Scientist: The target is a cysteine proteinase from flowering plants (Mesangiospermae): METPIMVKNAGLLLTTLCVLWIPSMASETHRLPKYNSESMQRRYNRWLAKHGRRYKTRDEYLLRFGIYMSNVQFINDFNSRNLSYKLTDNKFADLGNDEFRSIYLGYNHDTRQYPSSNSSARFKVPTAVDWGEEGAGTGVDWREEGAVTAVKDQGQCGSCWAFSAVAAIEGINKIKTGKLVSLSEQELVDCDVNKDNQGCSGGYMEKAFSFVTENGGITSENDYPYNGQDNPCEQAKTKDYAVTINGYGKVPPNAEEFLQLILSLQPVSVAIDASGYEFQLYSEGIFSGFCGVTLNHGVTAIGYGGTGDDRYWIVKNSWGEDWGENGYIRMARGTGDEKGICGILMEGSYPMKN

The starting minibinder is: IDDLFDKIGLTKNQQNNFKDIFKKYGLDSEDTIDIFKRFLKGELDEDELRKLVDDEKFEFFVQFRKLLFGNDPNYPDIFK

A model of the two together, with the target as the first chain:
């Protein structure tokens, strides 16, 4: 029954994919594999089963297999360098990096400043300083204080800005009230829509904080559940809010000691450059580079730790628990780079709560 | 300063972060710390603070007060 319909649609889909995309992907993967193709085939089939991945057509299956093989080769070459972190064939391993960036990144880089509540940097960033050696290097992990909800999943919606803002609000609410309440990203996606915030097409955490402040609060995840799509705002749900905030502040940019200070008081929304293959395929360890500073992804810093050269930020992502370290990434701290690892020091913000 | 941070309810880790920033930016003189403590306690308003410190220290102290207390209407009451 479904088979005859899918066969007809698959024929059209195959023709379109073959004409539009195959030459580009084939040129990137023509140096395929160092592996026996039967062994790689079995690995790929296990990977498909693990991630629940199914393609509509055999042509798409073969195309994705080529991408998967290319990514596995990259992973193996990268891991052989024995750096501070490792990659794996995670749930994004059937994606080329351009496709990955177009789907899962949703921070809109805006050079305009927000003067209200902004913490403009008034002090020059000192030369590279080992913050971990002066007593200020003691770790912070807001998960240990029960101030962090389970890792969430934005899906194929560019709503990372909403997940970043919500995680920071969930954190400060626990800190100020003693209650951890999972809050609605979908309310932000649907209702915080303006020239700056555009739901699944991207946004800014500072604007989300302004929305929550002006709305008088934000509702719970249960009352306004996430579906990963742009919807009309359910205005009635926005009035039964669970948590309030009293504005927001900005972390002074390019000043590692201020991010560390503010993070010792609460979780902090940050923007990063997450566009590289190394971030896409991140598995574990201290992510120490191979990224720029073109801010394209909103995440939440929830702690810091380590000593000497092994210092890190603890960052909550919104790509599910099966990415990174159970949905988290440890990102190098104290690198001496003014803008920090992947630009993490450039655009930090945090909700204020009385 | 330690007594003030304890009264506010800061952990040792949080207090150390503040003190390290104070040291790093040259804000750890006895006179500067006294001005900061008076500002946190509400004994100085922003106009009075601006007369006592340069522009860089002023912005620093205003931002630190906002970080610690935000817009809490009960802020002065914790120092009664």
């Amino acid at each position: 029954m479904e088979t005859p319909i899918m066969v007809k649609n698959a024929g059209l889909l195959l023709t379109t994919l073959c004409v539009l995309w195959i030459p580009s992907m084939a040129s990137e993967t023509h140096r395929l594999p160092k592996y026996n193709s039967e062994s790689m085939q079995r690995r790929y089939n296990r990977w498909l089963a693990k991630h629940g991945r199914r393609y509509k057509t055999r042509d798409e299956y073969l195309l994705r297999f080529g991408i998967y093989m290319s990514n596995v080769q990259f992973i193996n070459d990268f891991n052989s360098r024995n750096l501070s972190y490792k990659l794996t064939d995670n749930k994004f391993a059937d994606l080329g990096n351009d496709e990955f960036r177009s789907i899962y990144l949703g921070y809109n880089h805006d050079t305009r400043q927000y003067p209200s509540s902004n913490s403009s940097a008034r002090f020059k960033v000192p030369t590279a300083v080992d913050w971990g050696e002066e007593g200020a290097g003691t770790g912070v992990d807001w998960r240990e204080e029960g101030a962090v909800t389970a890792v969430k999943d934005q899906g194929q919606c560019g709503s990372c800005w909403a997940f970043s803002a919500v995680a920071a609000i969930e954190g400060i609410n626990k800190i100020k009230t003693g209650k951890l309440v999972s809050l609605s990203e979908q309310e932000l996606v649907d209702c915080d829509v303006n020239k700056d915030n555009q739901g699944c097409s991207g946004g800014y955490m500072e604007k989300a904080f302004s929305f929550v402040t002006e709305n008088g609060g934000i509702t719970s995840e249960n009352d306004y559940p996430y579906n990963g799509q742009d919807n009309p705002c359910e205005q009635a749900k926005t009035k039964d809010y669970a948590v309030t905030i009293n504005g927001y502040g900005k972390v002074p940019p390019n000043a590692e000691e201020f991010l560390q200070l503010i993070l010792s008081l609460q979780p902090v929304s940050v923007a990063i450059d997450a566009s590289g293959y190394e971030f896409q395929l991140y598995s574990e360890g201290i992510f120490s580079g191979f990224c720029g500073v073109t801010l394209n992804h909103g995440v939440t810093a929830i702690g810091y730790g380590g000593t000497g050269d092994d210092r890190y930020w603890i960052v909550k992502n919104s790509w599910g628990e099966d990415w990174g370290e159970n949905g988290y990434i440890r990102m190098a701290r104290g690198t001496g780079d003014e803008k920090g690892i992947c630009g993490i020091l450039m655009e930090g913000s945090y909700p204020m709560k009385n | 300063i330690d007594d003030l941070f304890d009264k506010i309810g800061l952990t040792k880790n949080q207090q150390n972060n503040f003190k390290d920033i104070f040291k790093k930016y040259g804000l750890d003189s006895e006179d500067t710390i006294d001005i900061f403590k008076r500002f946190l306690k509400g004994e100085l308003d922003e106009d009075e603070l601006r007369k006592l410190v340069d522009d860089e220290k002023f912005e620093f102290f205003v931002q630190f007060r906002k970080l610690l207390f935000g817009n809490d209407p009960n802020y002065p009451d914790i120092f009664k």

Colleague: Every structure here, and every gain, loss or tie in binding, is computed rather than measured.

Scientist: Binder F18, in helix 2, rests against target L261 and L265. Is the F18Y mutant predicted to be a stronger binder than the starting design, or a weaker one?

Colleague: A weaker one, so the starting design remains our baseline. The mutant has no reliable predicted placement on the target. My inference is that tyrosine's hydroxyl is unwelcome beside two leucines, whose side chains cannot hydrogen-bond to it.

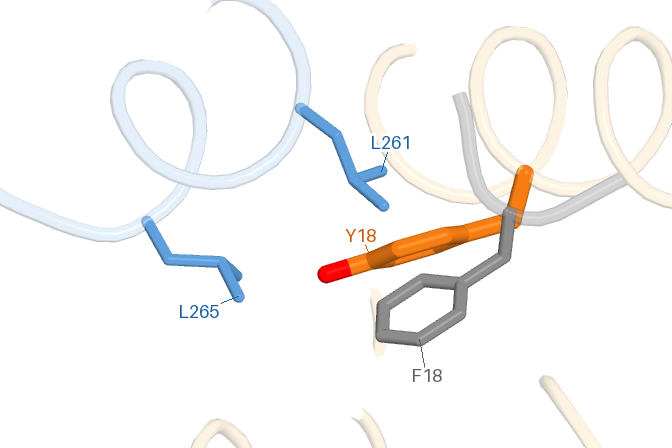
Binder F18Y beside target L261 and L265, with the old side chain gray, the new one orange and target residues blue. Throughout, dashed lines are the polar contacts of just the one model drawn; the description keeps to bonds found in a majority of the models.

Scientist: Binder K24, further along helix 2, lies against target W131. Is K24N worth making?

Colleague: Probably not; binding is predicted to fall, and K24 stays. The modelled complex is too uncertain to assign contacts. Asparagine may be too short and polar to replace the hydrocarbon stretch that lysine can lay against a tryptophan.

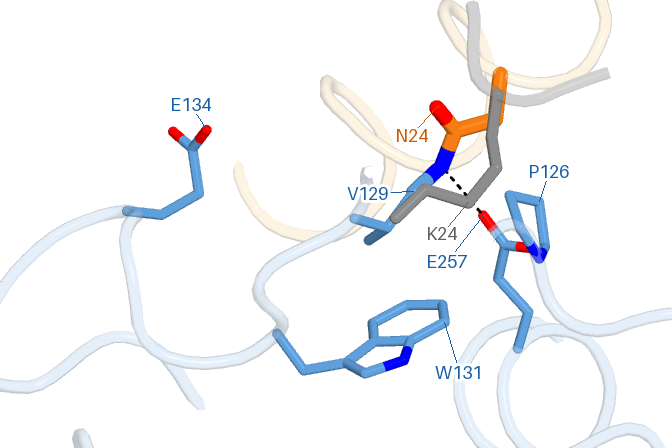
Binder K24N with target P126, V129, W131, E134 and E257.

Scientist: Binder I21, also in helix 2, touches target E257, F258 and L261. True or false: I21V would favor binding relative to the baseline.

Colleague: True, and the predicted gain is large, so I21V joins the baseline. Valine touches the same three residues. Binder K24 gains contact with target E257 and a backbone-to-backbone hydrogen bond with target V129, binder Y25 reaches target A128, and binder F60 leaves target F123. Trimming one carbon may let the helix settle more comfortably while keeping the site hydrophobic.

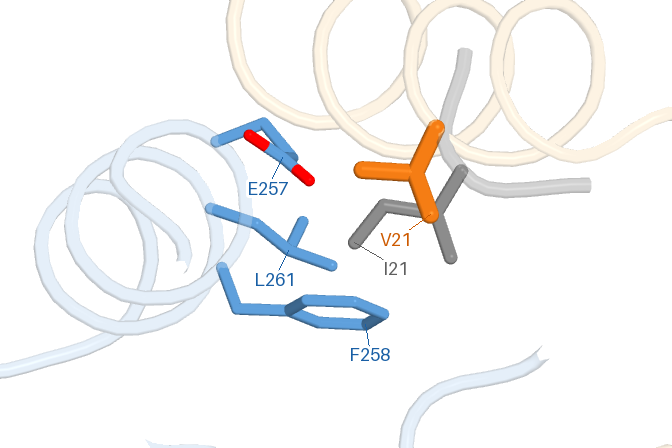
Binder I21V with target E257, F258 and L261.

Scientist: In helix 5, binder F60 now sits against target P126 and F258. Is the F60M mutant expected to bind more or less tightly than the baseline?

Colleague: More tightly, by prediction, and the substitution is carried forward. Methionine keeps target F258 and trades P126 for F123. Binder Q63 now touches target P252 and hydrogen-bonds to target Y350 and the K250 backbone, though binder K24 and Y25 lose some contacts with the target loop. A flexible hydrophobic chain probably fits between the target's rings more easily than another ring does.

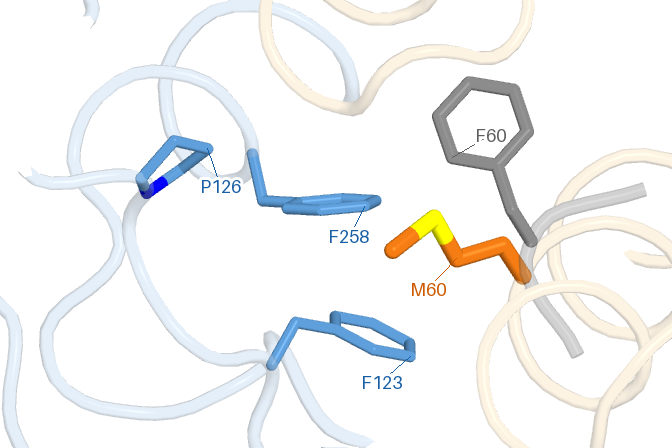
Binder F60M with target F123, P126 and F258.

Scientist: One helical turn on, binder F64 meets target F258 and L261. What is the expected outcome of F64V?

Colleague: Binding is predicted to be greatly impaired, so F64 stays. Valine makes no consistent contact with the target, and binder Q63 loses its hydrogen bond to target Y350. The small side chain apparently cannot reach the hydrophobic patch from here.

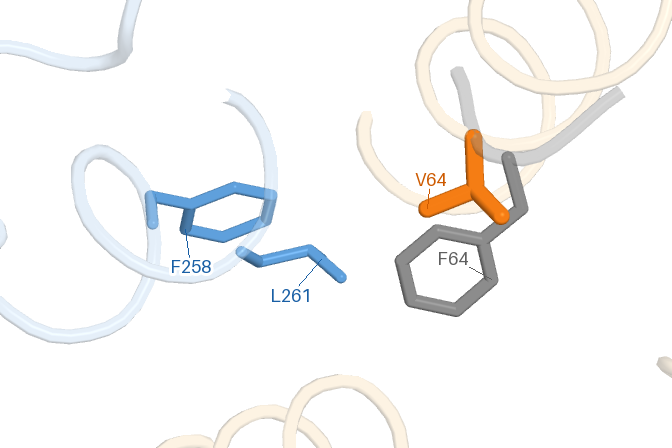
Binder F64V with target F258 and L261.

Scientist: Binder L68, in helix 5, only grazes target K176. Which better describes L68Q, stronger than the baseline or weaker?

Colleague: Much weaker in the prediction, with no dependable binding arrangement, so leucine stays. Such a marginal contact does not explain the loss. Leucine may support the binder's own hydrophobic packing in a way that polar glutamine cannot.

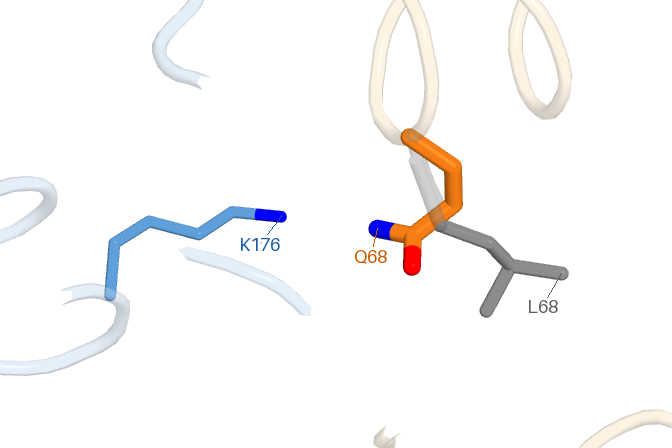
Binder L68Q with target K176.

Scientist: Binder N13, in helix 2, touches target T138 and hydrogen-bonds to the backbone of target T138 and G139. Is N13M worthwhile?

Colleague: Probably not; predicted binding drops, and the baseline stands. Methionine lies against target V140 and S264 instead, while binder N17 gains a hydrogen bond to target S264 and binder D20 meets target W131. These additions seem not to repay the lost bonds to the loop backbone, which suits asparagine's amide.

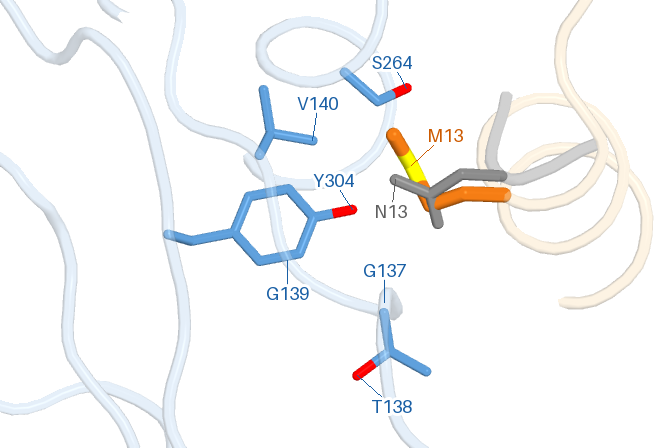
Binder N13M with target T138, G139, V140 and S264.

Scientist: Binder M60 touches target F123 and F258, while binder Q63 touches target P252 and hydrogen-bonds to target Y350 and the K250 backbone. True or false: M60P together with Q63F would favor binding.

Colleague: False; predicted binding is about the same, and neither is adopted. Proline retains only target F123. Phenylalanine loses glutamine's hydrogen bonds but contacts target F123, P252, F258 and I262, and binder Y25 gains target K124 and V125. Added packing may offset the lost bonds and proline's tendency to disturb helices, but the two effects cannot be separated.

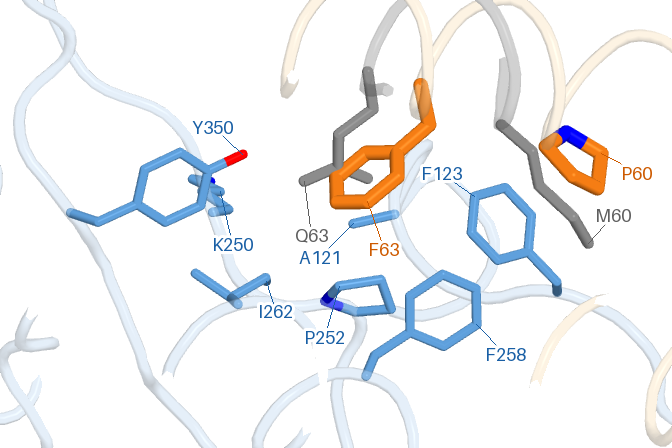
Binder M60P and Q63F with target F123, K250, P252, F258, I262 and Y350.

Scientist: Suppose only binder Q63 changes, with its links to target K250, P252 and Y350. Would Q63W bind more or less tightly than the baseline?

Colleague: About equally, as modelled, so the baseline is unchanged. Tryptophan lies against target F123, P252, F258 and I262 without glutamine's hydrogen bonds. Binder M60 loses target F258, and binder F64 loses target L261. The large ring seems to gain about as much through packing as it costs in polar bonds and neighboring contacts.

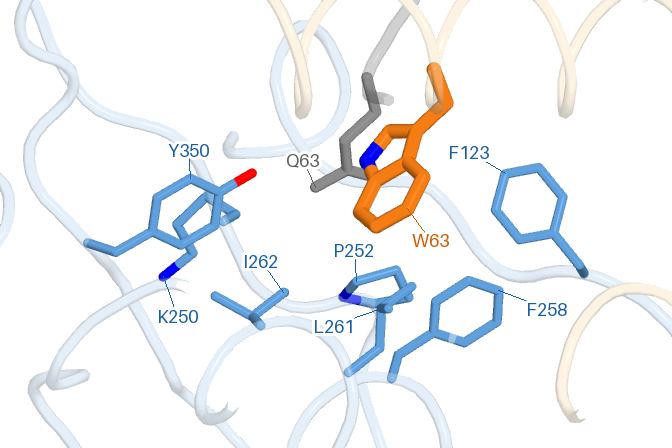
Binder Q63W with target F123, K250, P252, F258, I262 and Y350.

Scientist: Binder Q14, in helix 2, touches target S264 and L265 and hydrogen-bonds to the S264 backbone. Give me the expected outcome of Q14V.

Colleague: Binding is predicted to weaken, so glutamine stays. Valine still touches both residues, but its side chain cannot form the hydrogen bond, and binder F18 loses contact with target L265. The missing bond is a plausible cause, perhaps compounded by valine's lower preference for helices.

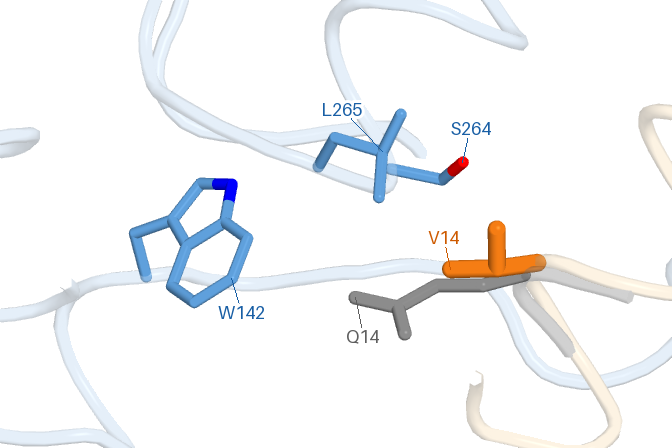
Binder Q14V with target W142, S264 and L265.

Scientist: Binder G70, in the loop after helix 5, just brushes target K353 and N354. Does G70D make a stronger or a weaker binder?

Colleague: A far weaker one is predicted, and glycine is retained. Aspartate touches target M352, but binder N71 loses its hydrogen bond to the target N246 backbone, and the backbones of binder N71 and D72 both let go of target N354. Glycine probably permits a loop shape that lines up those bonds.

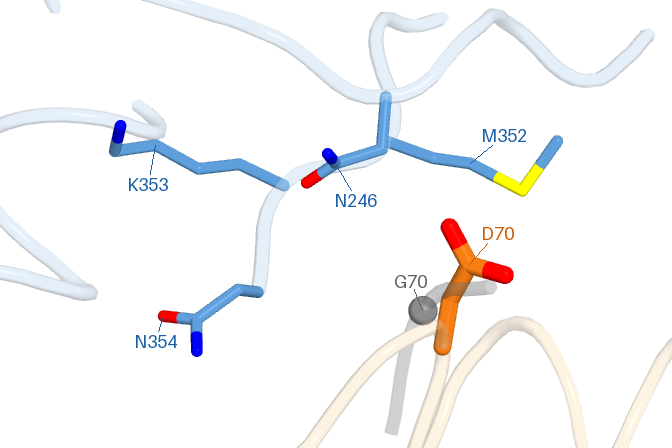
Binder G70D with target N246, M352, K353 and N354.

Scientist: Back at binder Q14, which contacts target L265 and bonds to the target S264 backbone, is Q14H worth it?

Colleague: Probably not; a steep fall in binding is predicted, so Q14 remains. No trustworthy arrangement emerges to show new contacts. Taken with valine, this suggests that the site needs glutamine's reach and amide geometry, which a polar but rigid ring does not reproduce.

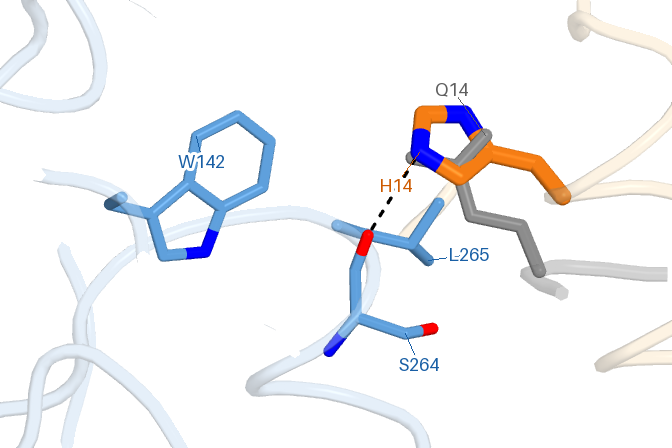
Binder Q14H with target W142, S264 and L265.

Scientist: In the current baseline, binder K24 touches target P126, W131 and E257, forming a salt bridge with that glutamate. True or false: K24G would favor binding.

Colleague: False; it is predicted to disfavor binding strongly, and lysine stays. Where the mutant would sit is unclear. Like asparagine, glycine lacks the long chain and positive charge, which probably matter here, and its flexibility may also loosen helix 2.

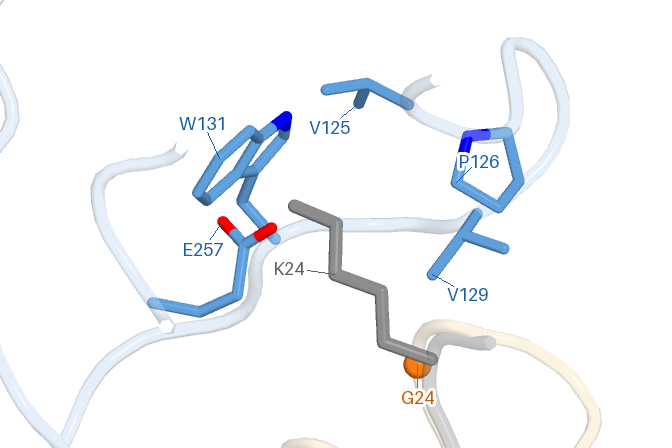
The binder K24G mutant laid onto the earlier design's pose, with target V125, P126, V129, W131 and E257.

Scientist: Binder L67, in helix 5, nestles against target I262, L265 and Y350. Would L67Y hold the target more or less tightly?

Colleague: Far less tightly, according to the prediction, so leucine is kept. Tyrosine touches target F258, L261, I262 and Y350 but leaves L265. Binder Q63 also loses its links to target K250, P252 and Y350. The bulkier ring likely disrupts its neighbor and brings a hydroxyl into a mostly nonpolar site.

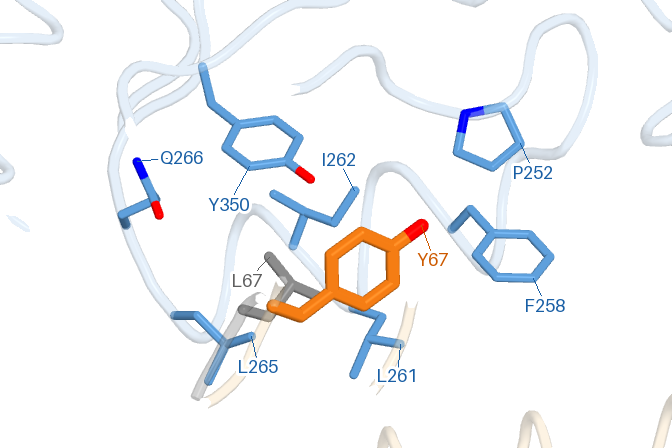
Binder L67Y with target F258, L261, I262, L265 and Y350.

Scientist: Binder E59, in helix 5, leans on target F123. What should I expect from E59W relative to the baseline?

Colleague: Weaker predicted binding, so E59 stays. Tryptophan contacts target R122 instead, and binder Q63 slips away from target P252. These small changes do not clearly explain the result, though a large ring at the edge of the interface may stay too exposed to help.

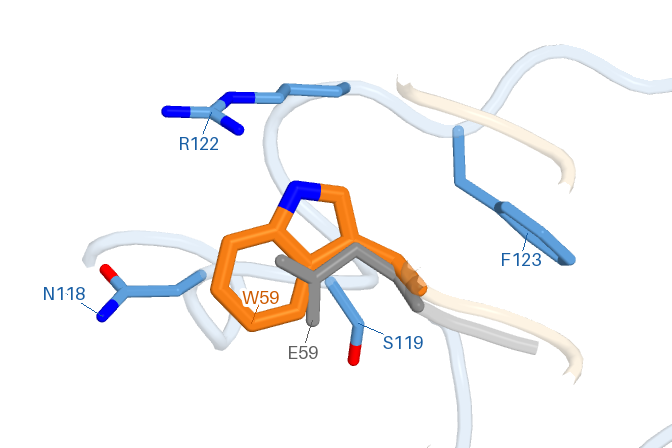
Binder E59W with target N118, S119, R122 and F123.

Scientist: Binder loop residue N71 touches target M352, hydrogen-bonds to the target N246 backbone, and bonds through its own backbone to target N354. Is the N71L mutant stronger or weaker than the baseline?

Colleague: Weaker, as computed, and it is set aside. The binder shifts on the target, with leucine touching target L265 and making a backbone hydrogen bond to target K176. Binder N13 loses target T138, and binder K24 loses its salt bridge to target E257. Asparagine's polar bonds may therefore help position the whole binder.

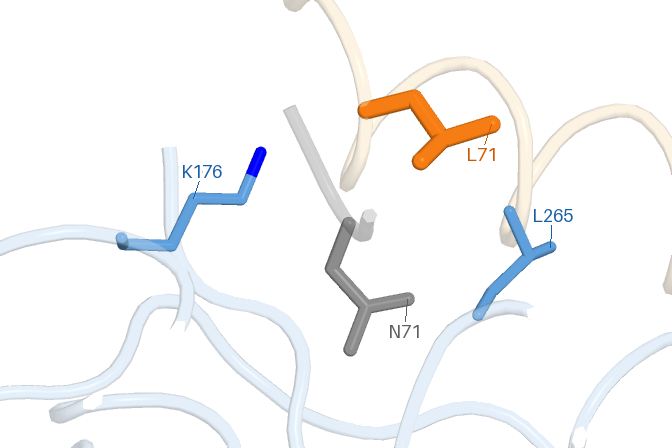
Binder N71L with target K176 and L265, the old binder laid onto the new pose.

Scientist: Binder L40, in helix 3, has no lasting target contact, while binder Q63 touches target P252 and bonds to target Y350 and the K250 backbone. Is L40I with Q63Y worth making?

Colleague: Probably, yes. A gain in binding is predicted, and both enter the baseline. Isoleucine likewise makes no steady contact. Tyrosine keeps both hydrogen bonds and lies against target A121, F123, P252 and F258, although binder F64 loses target L261. It seems to combine the packing of phenylalanine or tryptophan with the bonding of glutamine, but neither substitution appears alone, so the gain belongs to the pair.

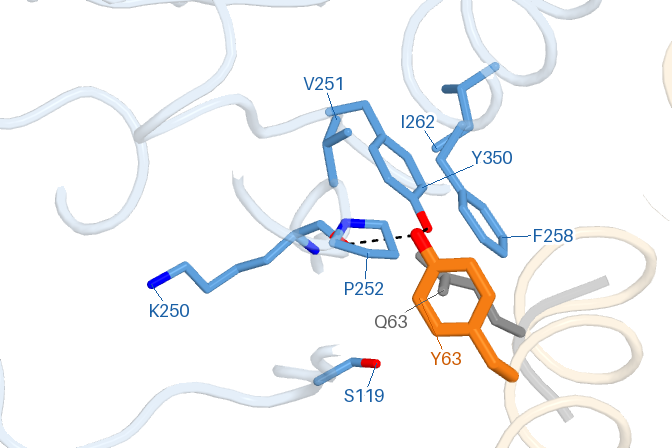
Binder Q63Y with target K250, P252, F258 and Y350.

Scientist: Which design comes out best overall?

Colleague: The one carrying I21V, L40I, F60M and Q63Y, which has a confidently modelled interface and is predicted to bind far better than the start: IDDLFDKIGLTKNQQNNFKDVFKKYGLDSEDTIDIFKRFIKGELDEDELRKLVDDEKFEMFVYFRKLLFGNDPNYPDIFK

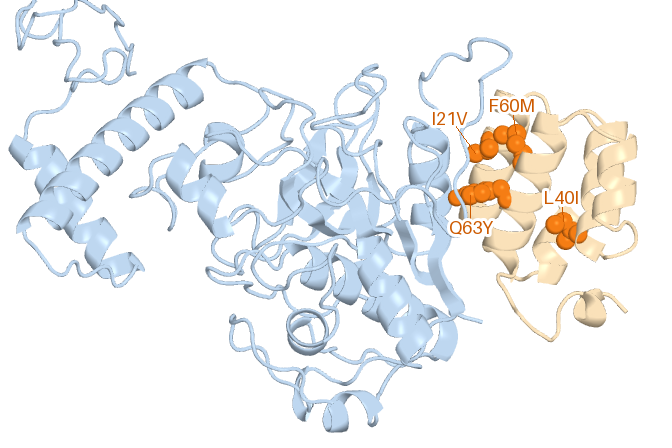
The whole final complex, with the target pale blue, the binder pale orange and side chains that differ from the start as orange spheres.

Scientist: So what does this target want from a binder?

Colleague: The predictions favor two helices covering the hydrophobic surface formed by target F123, F258, L261, I262 and L265. On the binder, that means F18, a compact V21, a flexible M60, a large F64 and leucine at 67, with Y25 alongside. Tyrosine at binder position 63, favored in company with I40, supplies both an aromatic face and hydrogen bonds to target Y350 and the K250 backbone.

Around that core, they favor the binder amides N13, Q14 and N71, which can bond to target backbone, and a long, positive K24 near target E257. Binder N17 also bonds to target Q260 and Y304, though no mutant probes it. The changes to avoid on the binder are tyrosine at 18 or 67, shorter side chains at 24 or 64, tryptophan at 59, and hydrophobic replacements at 13, 14 or 71. The predictions also favor keeping binder L68 and G70, however little they touch the target.